Target, the ribosomal processing cysteine protease Prp from Blautia (possibly one domain of it): MTSITLQPDKIVFDGHAGKPEVCHGLSAISQMAAGYLAEKKDSRLNIQSGHLEISDLPGDFWGTDLGQAMVMALCDIADQYPEYVKIRR

Starting binder, a 115-residue nanobody (VHH): EVQLVESGGGLVQAGESLRLSCAASGSLSDMKLVGWYRQPPGKQREGVAAIVLDTIISYAESVKGRFAISKANAKNTVYLQMNSLRPEDTAVYYCKVLYRRNAYWGQGTQVTVSS

This is the structural model for those sequences.
């Protein structure tokens, strides 16, 4: 199971989903967000086996187009695969 | 389809307060995001405040500490309390929600802050 923590200042992906198509979907979403935020130099990345943390998010991040697209995509995956993905707030 | 109607805009003096309301035709508890955006004269629309997944509250840096977003689920209404208003807060203010896979916007309400 992957646990996804969403907070005002950070995003954490923790654990492996245990299903390849779910892992690939989460990886695509997380890497897109990490790449964009790293390019803008607004956020910090902490990457370890089975753990990705994006911290120091901009204060308005969750109201941006990227933040909204990410929330919709993550919720869609968690709704389809509730035994593999859990979103924490 | 979700309908959104903003109200509470107007003309005020710098330093005064306003409260905007946004009435939604759907249940706010089912929405992934409820938020306020604004379009200043001659500028692009920008985010002001949002409540995401009921628990994450986000503010633009320029309004943090002066504006407060809230919602009343029983009334299907989103609010924006705007204190210590400044001339640069002059804009058309829009309510937005994310419901399922779609974004819905209100018609906007004008806020004008004179010095």
């Amino acid at each position: 199971m992957t646990s996804i923590t969403l907070q005002p200042d950070k995003i954490v992906f923790d654990g492996h989903a245990g299903k390849p198509e779910v892992c690939h979907g989460l990886s695509a979403i997380s890497q897109m967000a990490a790449g964009y935020l790293a390019e803008k130099k607004d956020s910090r990345l902490n990457i370890q086996s089975g753990h990705l943390e994006i911290s120091d998010l901009p204060g308005d991040f969750w109201g941006t187009d990227l933040g909204q697209a990410m929330v919709m995509a993550l919720c869609d995956i968690a709704d389809q695969y509730p035994e593999y993905v859990k979103i924490r707030r | 389809e979700v309908q959104l109607v903003e109200s509470g805009g107007g003309l005020v003096q710098a330093g005064e307060s306003l409260r905007l309301s946004c009435a939604a035709s759907g249940s706010l508890s089912d929405m992934k995001l409820v938020g306020w955006y604004r379009q200043p004269p001659g500028k692009q629309r920008e985010g002001v405040a949002a409540i995401v997944l009921d628990t994450i509250i986000s503010y633009a840096e320029s309004v943090k500490g002066r504006f407060a977003i809230s919602k009343a689920n029983a009334k299907n209404t989103v609010y924006l309390q705007m204190n210590s208003l400044r001339p640069e807060d002059t804009a058309v203010y829009y309510c937005k929600v994310l419901y399922r896979r779609n974004a819905y916007w209100g018609q906007g309400t004008q806020v004008t802050v004179s010095s």

The site on Prp had a helical part (F61, W62, G63, Q68, V71, M72, C75, D76), bordered by strand residues (L6, Q7, I87) and loop residues (P8, G59, D60, R89). The nanobody met it with all three CDRs and framework residue Y37. Numbering is sequential along each chain, not Kabat or IMGT.

All structures and binding outcomes here were computed, not measured in an assay. Each trial edited the best design so far, called the reference, and was compared with it.

Trial 1: I56V

Binder I56, in CDR2, lay against target L6, Q7, P8 and W62. The I56V variant showed about the same predicted binding, so the reference stayed. Valine reached the same residues, suggesting that this largely nonpolar patch could spare a methylene. Nearby, binder L53 gained contact with target I87 but lost its backbone hydrogen bond to target R89, and binder T55 reached target L6.

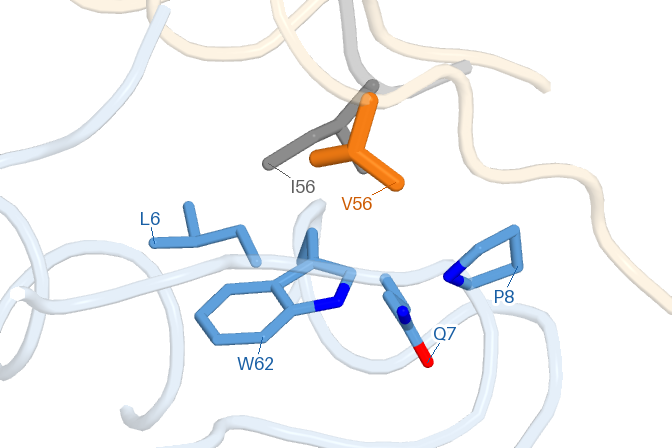
I56V beside target L6, Q7, P8 and W62, with the old side chain gray, the new one orange and target residues blue. Each close-up shows one of several predicted models, with close polar atoms joined by dashes; the text counts only contacts that most of the models share.

Trial 2: T55I and Y59L

In CDR2, T55 rested on target R89, while Y59 only grazed target G59 and D60. Together, T55I and Y59L brought a large loss in predicted affinity and were dropped. The variant could not be placed reliably on Prp, so there were no new contacts to read, and neither edit could be singled out.

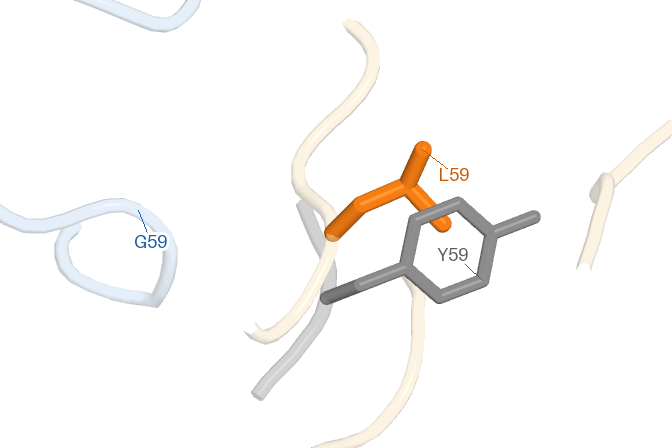
Binder edit Y59L near target G59.

Trial 3: V52L and L53S

CDR2 residue V52 touched target W62 and V71. Its neighbor L53 touched target V71 and R89 and made a backbone hydrogen bond to R89. For the V52L/L53S variant, predicted affinity declined sharply, and the reference stood. No dependable binding mode emerged. A longer side chain at 52 may have crowded the interface, or serine at 53 may have left a hydrophobic surface uncovered.

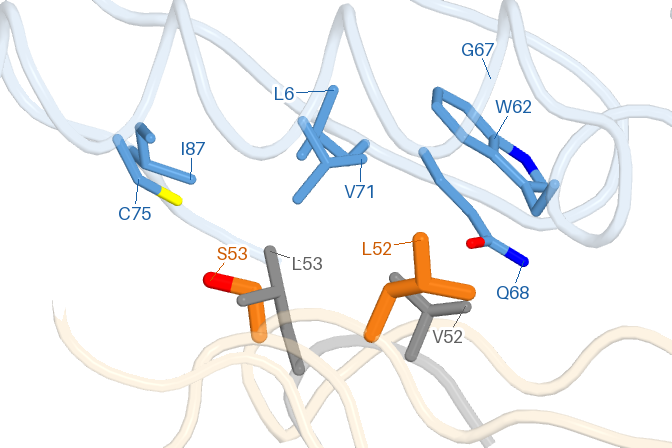
V52L and L53S with target residues including W62, V71, C75 and I87.

Trial 4: S58R

Binder S58, in CDR2, hydrogen-bonded to the backbone of target G59 and sat against target W62. S58R likely made the nanobody a much looser binder and was discarded. The modelled placement was uncertain. Serine can satisfy a backbone group at very short range, and arginine was probably too large for that spot.

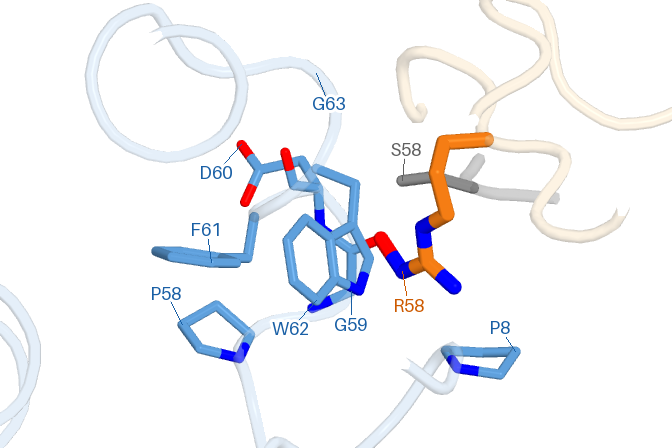
S58R beside the target stretch from P58 to G63.

Trial 5: L53F and R101S

Binder L53 lay on target V71 and R89, and R101 in CDR3 formed a salt bridge with target D76. The L53F/R101S variant showed greatly reduced predicted binding and was not kept. It had no trustworthy pose. The rigid ring may have fitted poorly where leucine sat, and serine could not supply the salt bridge, but these effects were not separable.

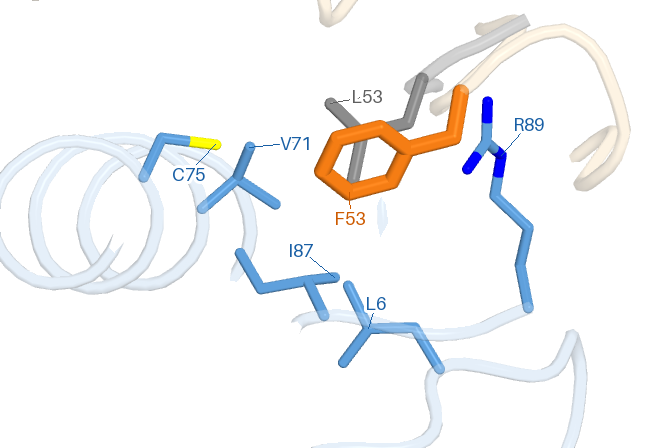
L53F with target L6, V71, C75, I87 and R89.

Trial 6: S58K

This edit again replaced the CDR2 serine that engaged target G59 and W62. S58K gave a steep drop in predicted affinity, leaving the reference unchanged. The complex could not be modelled with confidence. Like arginine, lysine is long and positive, and having target D60 nearby apparently did not make up for losing the compact serine.

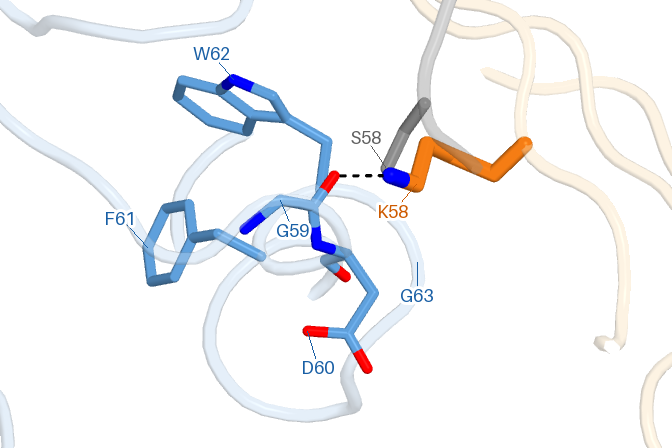
S58K next to target G59, D60, F61, W62 and G63.

Trial 7: Y59I and R101H

Binder Y59 skimmed target G59 and D60, and binder R101 paired with target D76. For the Y59I/R101H variant, predicted affinity improved, and it became the reference.

Binder I59 made a backbone-to-backbone hydrogen bond with target G59. Binder S58 now touched target D60 and hydrogen-bonded to the backbones of target D60 and G63. H101 lay against target D76 and hydrogen-bonded to it. Isoleucine, which favors an extended backbone, may have helped seat CDR2 while histidine kept a polar link to the aspartate, though the credit belonged to the pair.

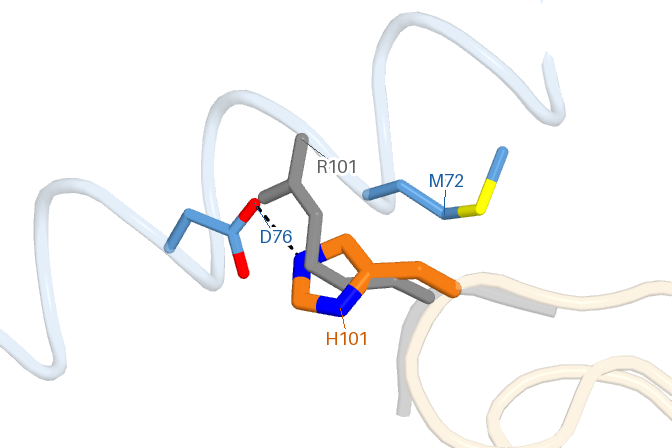
R101H beside target M72 and D76.

Trial 8: L53F and S58Q

In this reference, binder L53 touched target V71, C75 and R89, and binder S58 was held against target D60, W62 and G63. L53F with S58Q likely loosened binding a great deal, and neither was retained. No reliable pose was found. Both edits enlarged a closely fitted CDR2 residue, so crowding at either position was plausible.

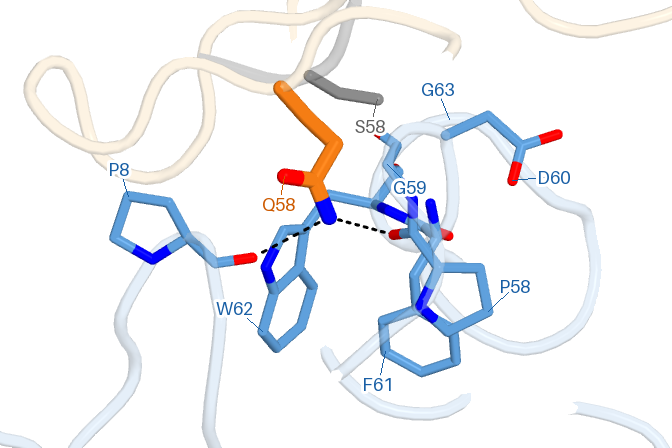
S58Q alongside target P8 and the stretch from P58 to G63.

Trial 9: A103G

Binder A103, in CDR3, had no consistent contact with Prp. The A103G variant showed improved predicted binding and took over as the reference. Glycine had no consistent contact either, so the contacts did not explain the gain. Extra backbone freedom may have let CDR3 settle more comfortably.

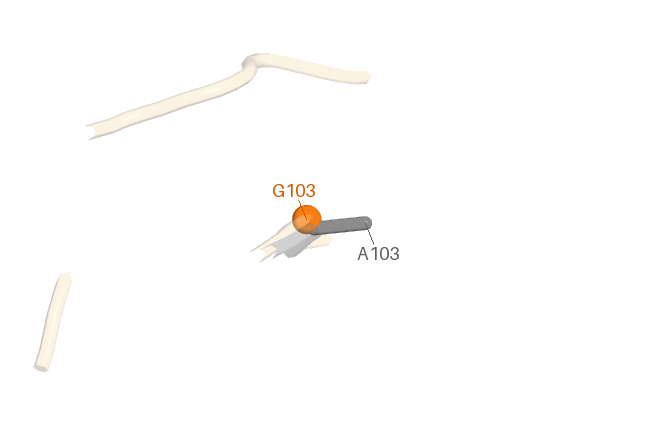
A103G, with no target residue close enough to be drawn.

Trial 10: T55I and I59H

In CDR2, T55 leaned on target R89, and I59 shared a backbone hydrogen bond with target G59. T55I plus I59H produced a large predicted affinity loss and was set aside.

Both new residues kept those contacts, but their surroundings shifted. Binder L53 and I56 lost their packing against target R89, and binder S58 lost its bond to the target D60 backbone. Binder Y37 gained packing against target G63, and binder I56 against target Q7. CDR2 seemed less well seated. T55I was shared with trial 2, which made it a suspect, but it was never tested alone.

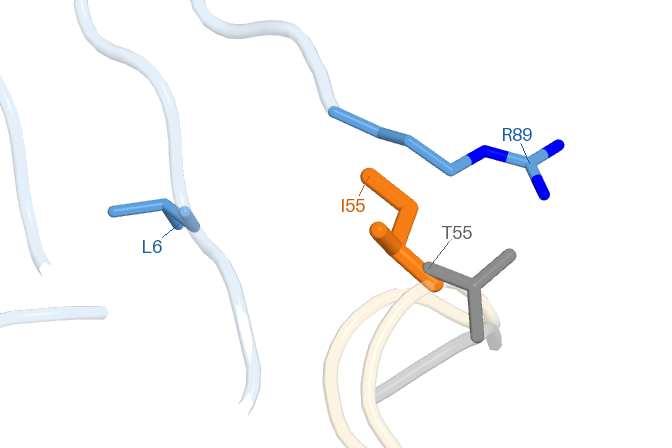
T55I with target L6 and R89.

Trial 11: M31F

Binder M31, in CDR1, made no persistent contact with the target. For the M31F variant, predicted affinity held roughly steady, and the reference was retained. Phenylalanine found no lasting partner either, probably because this position lay outside the interface.

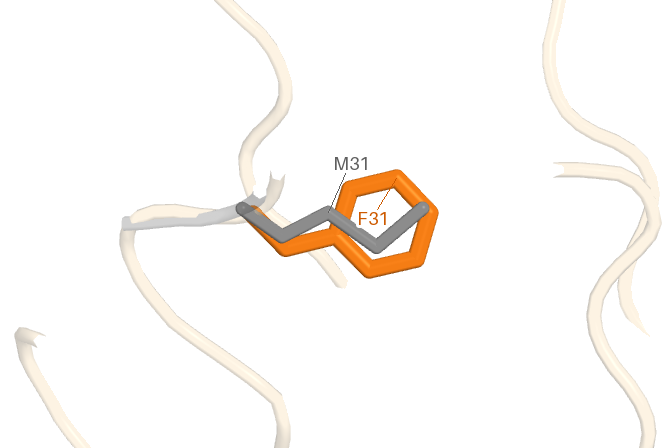
M31F, with no target residue near enough to be shown.

Trial 12: K32T and H101R

CDR1 residue K32 lay across target V71, M72 and C75, and CDR3 residue H101 hydrogen-bonded to target D76. K32T with H101R likely made a looser binder, so the pair was dropped.

R101 touched target D76 and restored the salt bridge, but T32 reached only target V71. Lysine's long hydrocarbon stem can cover a nonpolar helix face in a way threonine cannot. That lost coverage may have mattered, as may the removal of histidine. The salt bridge was not enough to protect the variant.

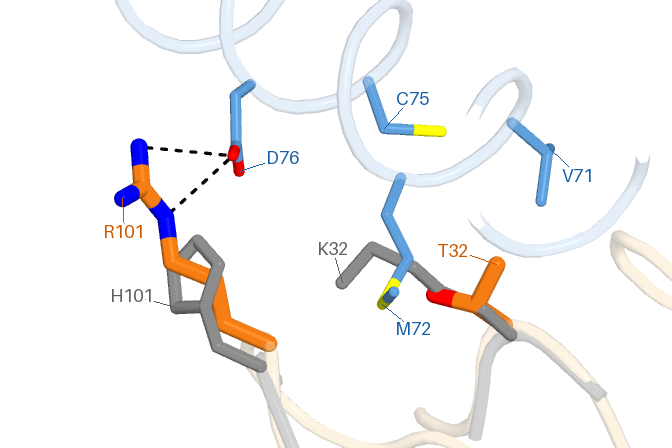
K32T and H101R against target V71, M72, C75 and D76.

Trial 13: K32S and I59Y

Binder K32 covered target V71, M72 and C75, while binder I59 was bonded to the backbone of target G59. The K32S/I59Y variant showed much weaker predicted binding and did not replace the reference.

S32 had no stable contact with Prp. Binder Y59 kept the backbone bond, so that bond did not require isoleucine, but binder S58 lost its bond to target G63. Shortening residue 32 had again coincided with a loss, although the returning tyrosine could also have contributed.

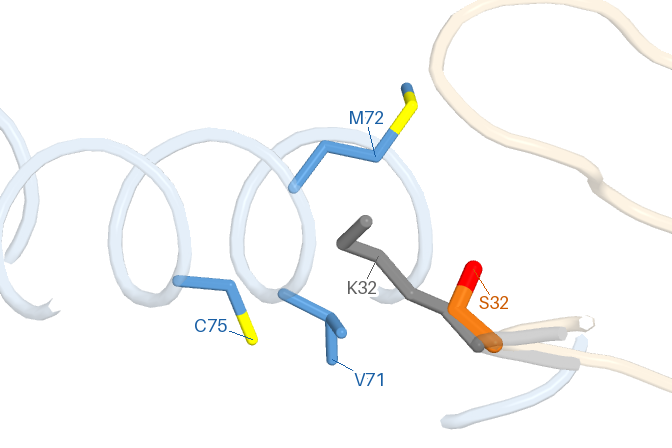
K32S near target V71, M72 and C75.

Trial 14: R100D

Binder R100, in CDR3, just brushed target M72. R100D left predicted affinity about level and was not adopted. Aspartate made no regular contact with Prp. That a full charge reversal changed so little suggested this side chain contributed little to the interface.

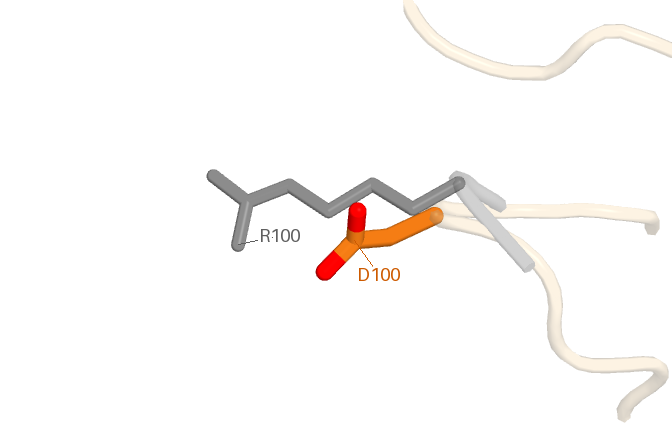
R100D, with no target residue within drawing range.

Trial 15: I56V and S58V

In CDR2, I56 touched target L6, P8, W62 and R89, and S58 hydrogen-bonded to the backbones of target D60 and G63. For the I56V/S58V variant, predicted affinity fell steeply, and the reference remained.

Its placement was too uncertain to interpret. I56V alone had been neutral, albeit on the starting design, so S58V was the likelier cause. Valine is fairly small but is branched and has no hydroxyl, hinting that position 58 needed hydrogen bonding as well as compactness.

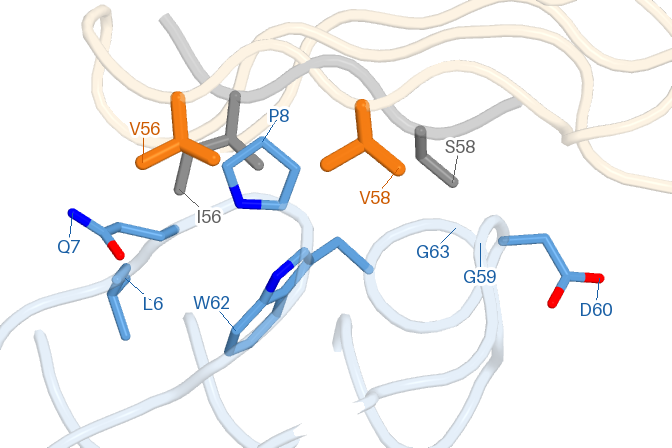
I56V and S58V with target L6, Q7, P8, G59, D60, W62 and G63.

Trial 16: T55S

Binder T55, in CDR2, rested against target R89. T55S likely made the binder neither tighter nor looser, so threonine stayed. Serine only grazed target R89, suggesting that the packing supplied by threonine's methyl group was dispensable.

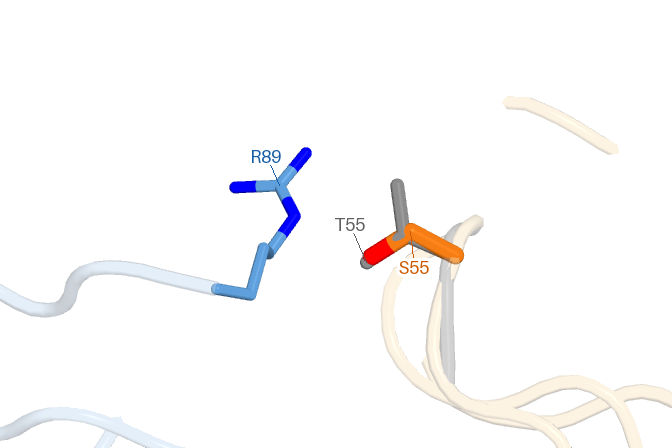
T55S beside target R89.

Trial 17: L53G

CDR2 residue L53 contacted target V71, C75 and R89, with a backbone hydrogen bond to R89. The L53G variant showed far weaker predicted binding and was rejected. No convincing pose remained. Glycine could in principle still make the backbone bond, so this single edit pointed to the leucine side chain, which probably both filled a hydrophobic spot and steadied the loop.

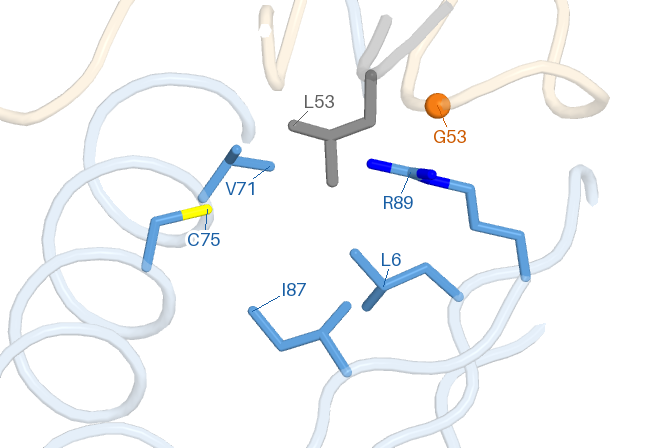
L53G with target L6, V71, C75, I87 and R89.

Trial 18: L33S and R100G

CDR1 residue L33 pressed against target Q68, and CDR3 residue R100 made glancing contact with target M72. L33S with R100G gave a gain in predicted affinity and became the reference.

S33 hydrogen-bonded to target Q68, while G100 only skimmed target M72 and D76. Binder Y37 gave up its bond to target Q68, binder K32 lost contact with target V71, and binder H101 lost its packing against target D76 but kept the hydrogen bond. A hydroxyl plausibly suited the glutamine's amide better than leucine had. Glycine may also have relaxed CDR3, and neither edit was isolated.

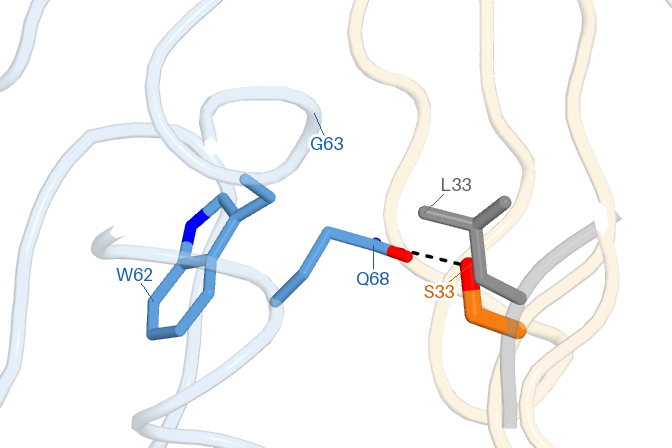
L33S with target W62, G63 and Q68.

Trial 19: I56L and L98N

CDR2 residue I56 sat on target L6, P8 and W62, and CDR3 residue L98 on target Q68 and M72. For the I56L/L98N variant, predicted affinity declined greatly, and the reference was kept.

L56 preserved its contacts and added target Q7. N98 still touched target M72 and hydrogen-bonded to target Q68, but binder K96 lost its own bond to Q68. Asparagine may have displaced the lysine while offering a poorer surface to the methionine, though leucine's different branching at 56 could not be excluded.

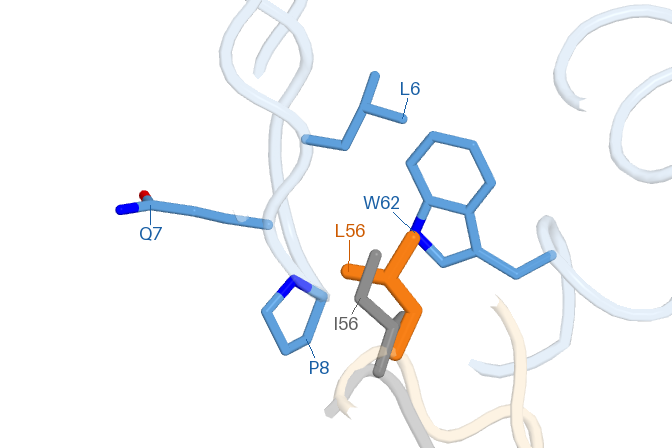
I56L against target L6, Q7, P8 and W62.

The final design

The best design was the reference from trial 18: EVQLVESGGGLVQAGESLRLSCAASGSLSDMKSVGWYRQPPGKQREGVAAIVLDTIISIAESVKGRFAISKANAKNTVYLQMNSLRPEDTAVYYCKVLYGHNGYWGQGTQVTVSS

It carried L33S, Y59I, R100G, R101H and A103G. Its predicted binding was far better than that of the starting nanobody, and its interface was modelled with confidence.

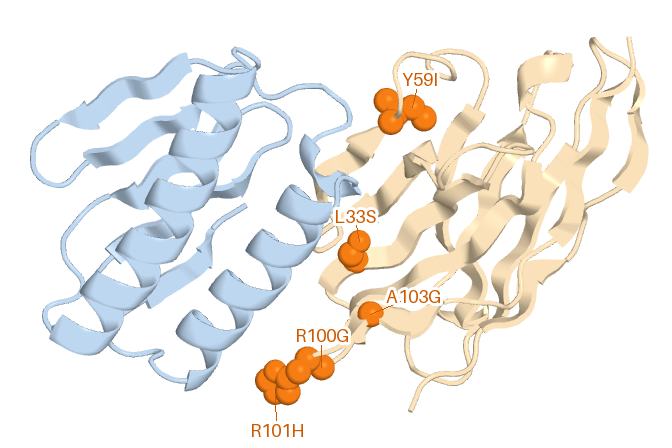
The whole final complex, with the target pale blue, the binder pale orange and the side chains that differ from the start as orange spheres.

What this target wants

The predictions favored a closely fitted CDR2. Binder V52 and L53 supplied medium-sized aliphatic side chains for target W62, V71 and C75, with L53 also engaging target R89. Isoleucine or valine at binder 56 suited target L6, P8 and W62. Binder 58 favored serine, small and able to hydrogen-bond to the target backbone, and isoleucine at binder 59 accompanied the best designs.

Along the helical face, the predictions favored a long side chain at binder 32 and leucine at binder 98, covering target M72 and its neighbors. Polar groups served the rest: binder S33 and K96 for target Q68, binder Y37 for the target G63 backbone, and binder H101 for target D76. Glycine helped at binder 103 and was compatible with 100, while binder 31 accepted phenylalanine and 55 accepted serine.

The clearest things to avoid, by these predictions, were long, positive side chains at binder 58 and glycine at 53. Every other replacement at those positions also fared badly, but only in paired edits. The same caveat applied to V52L, T55I, I56L with L98N, and shortening K32.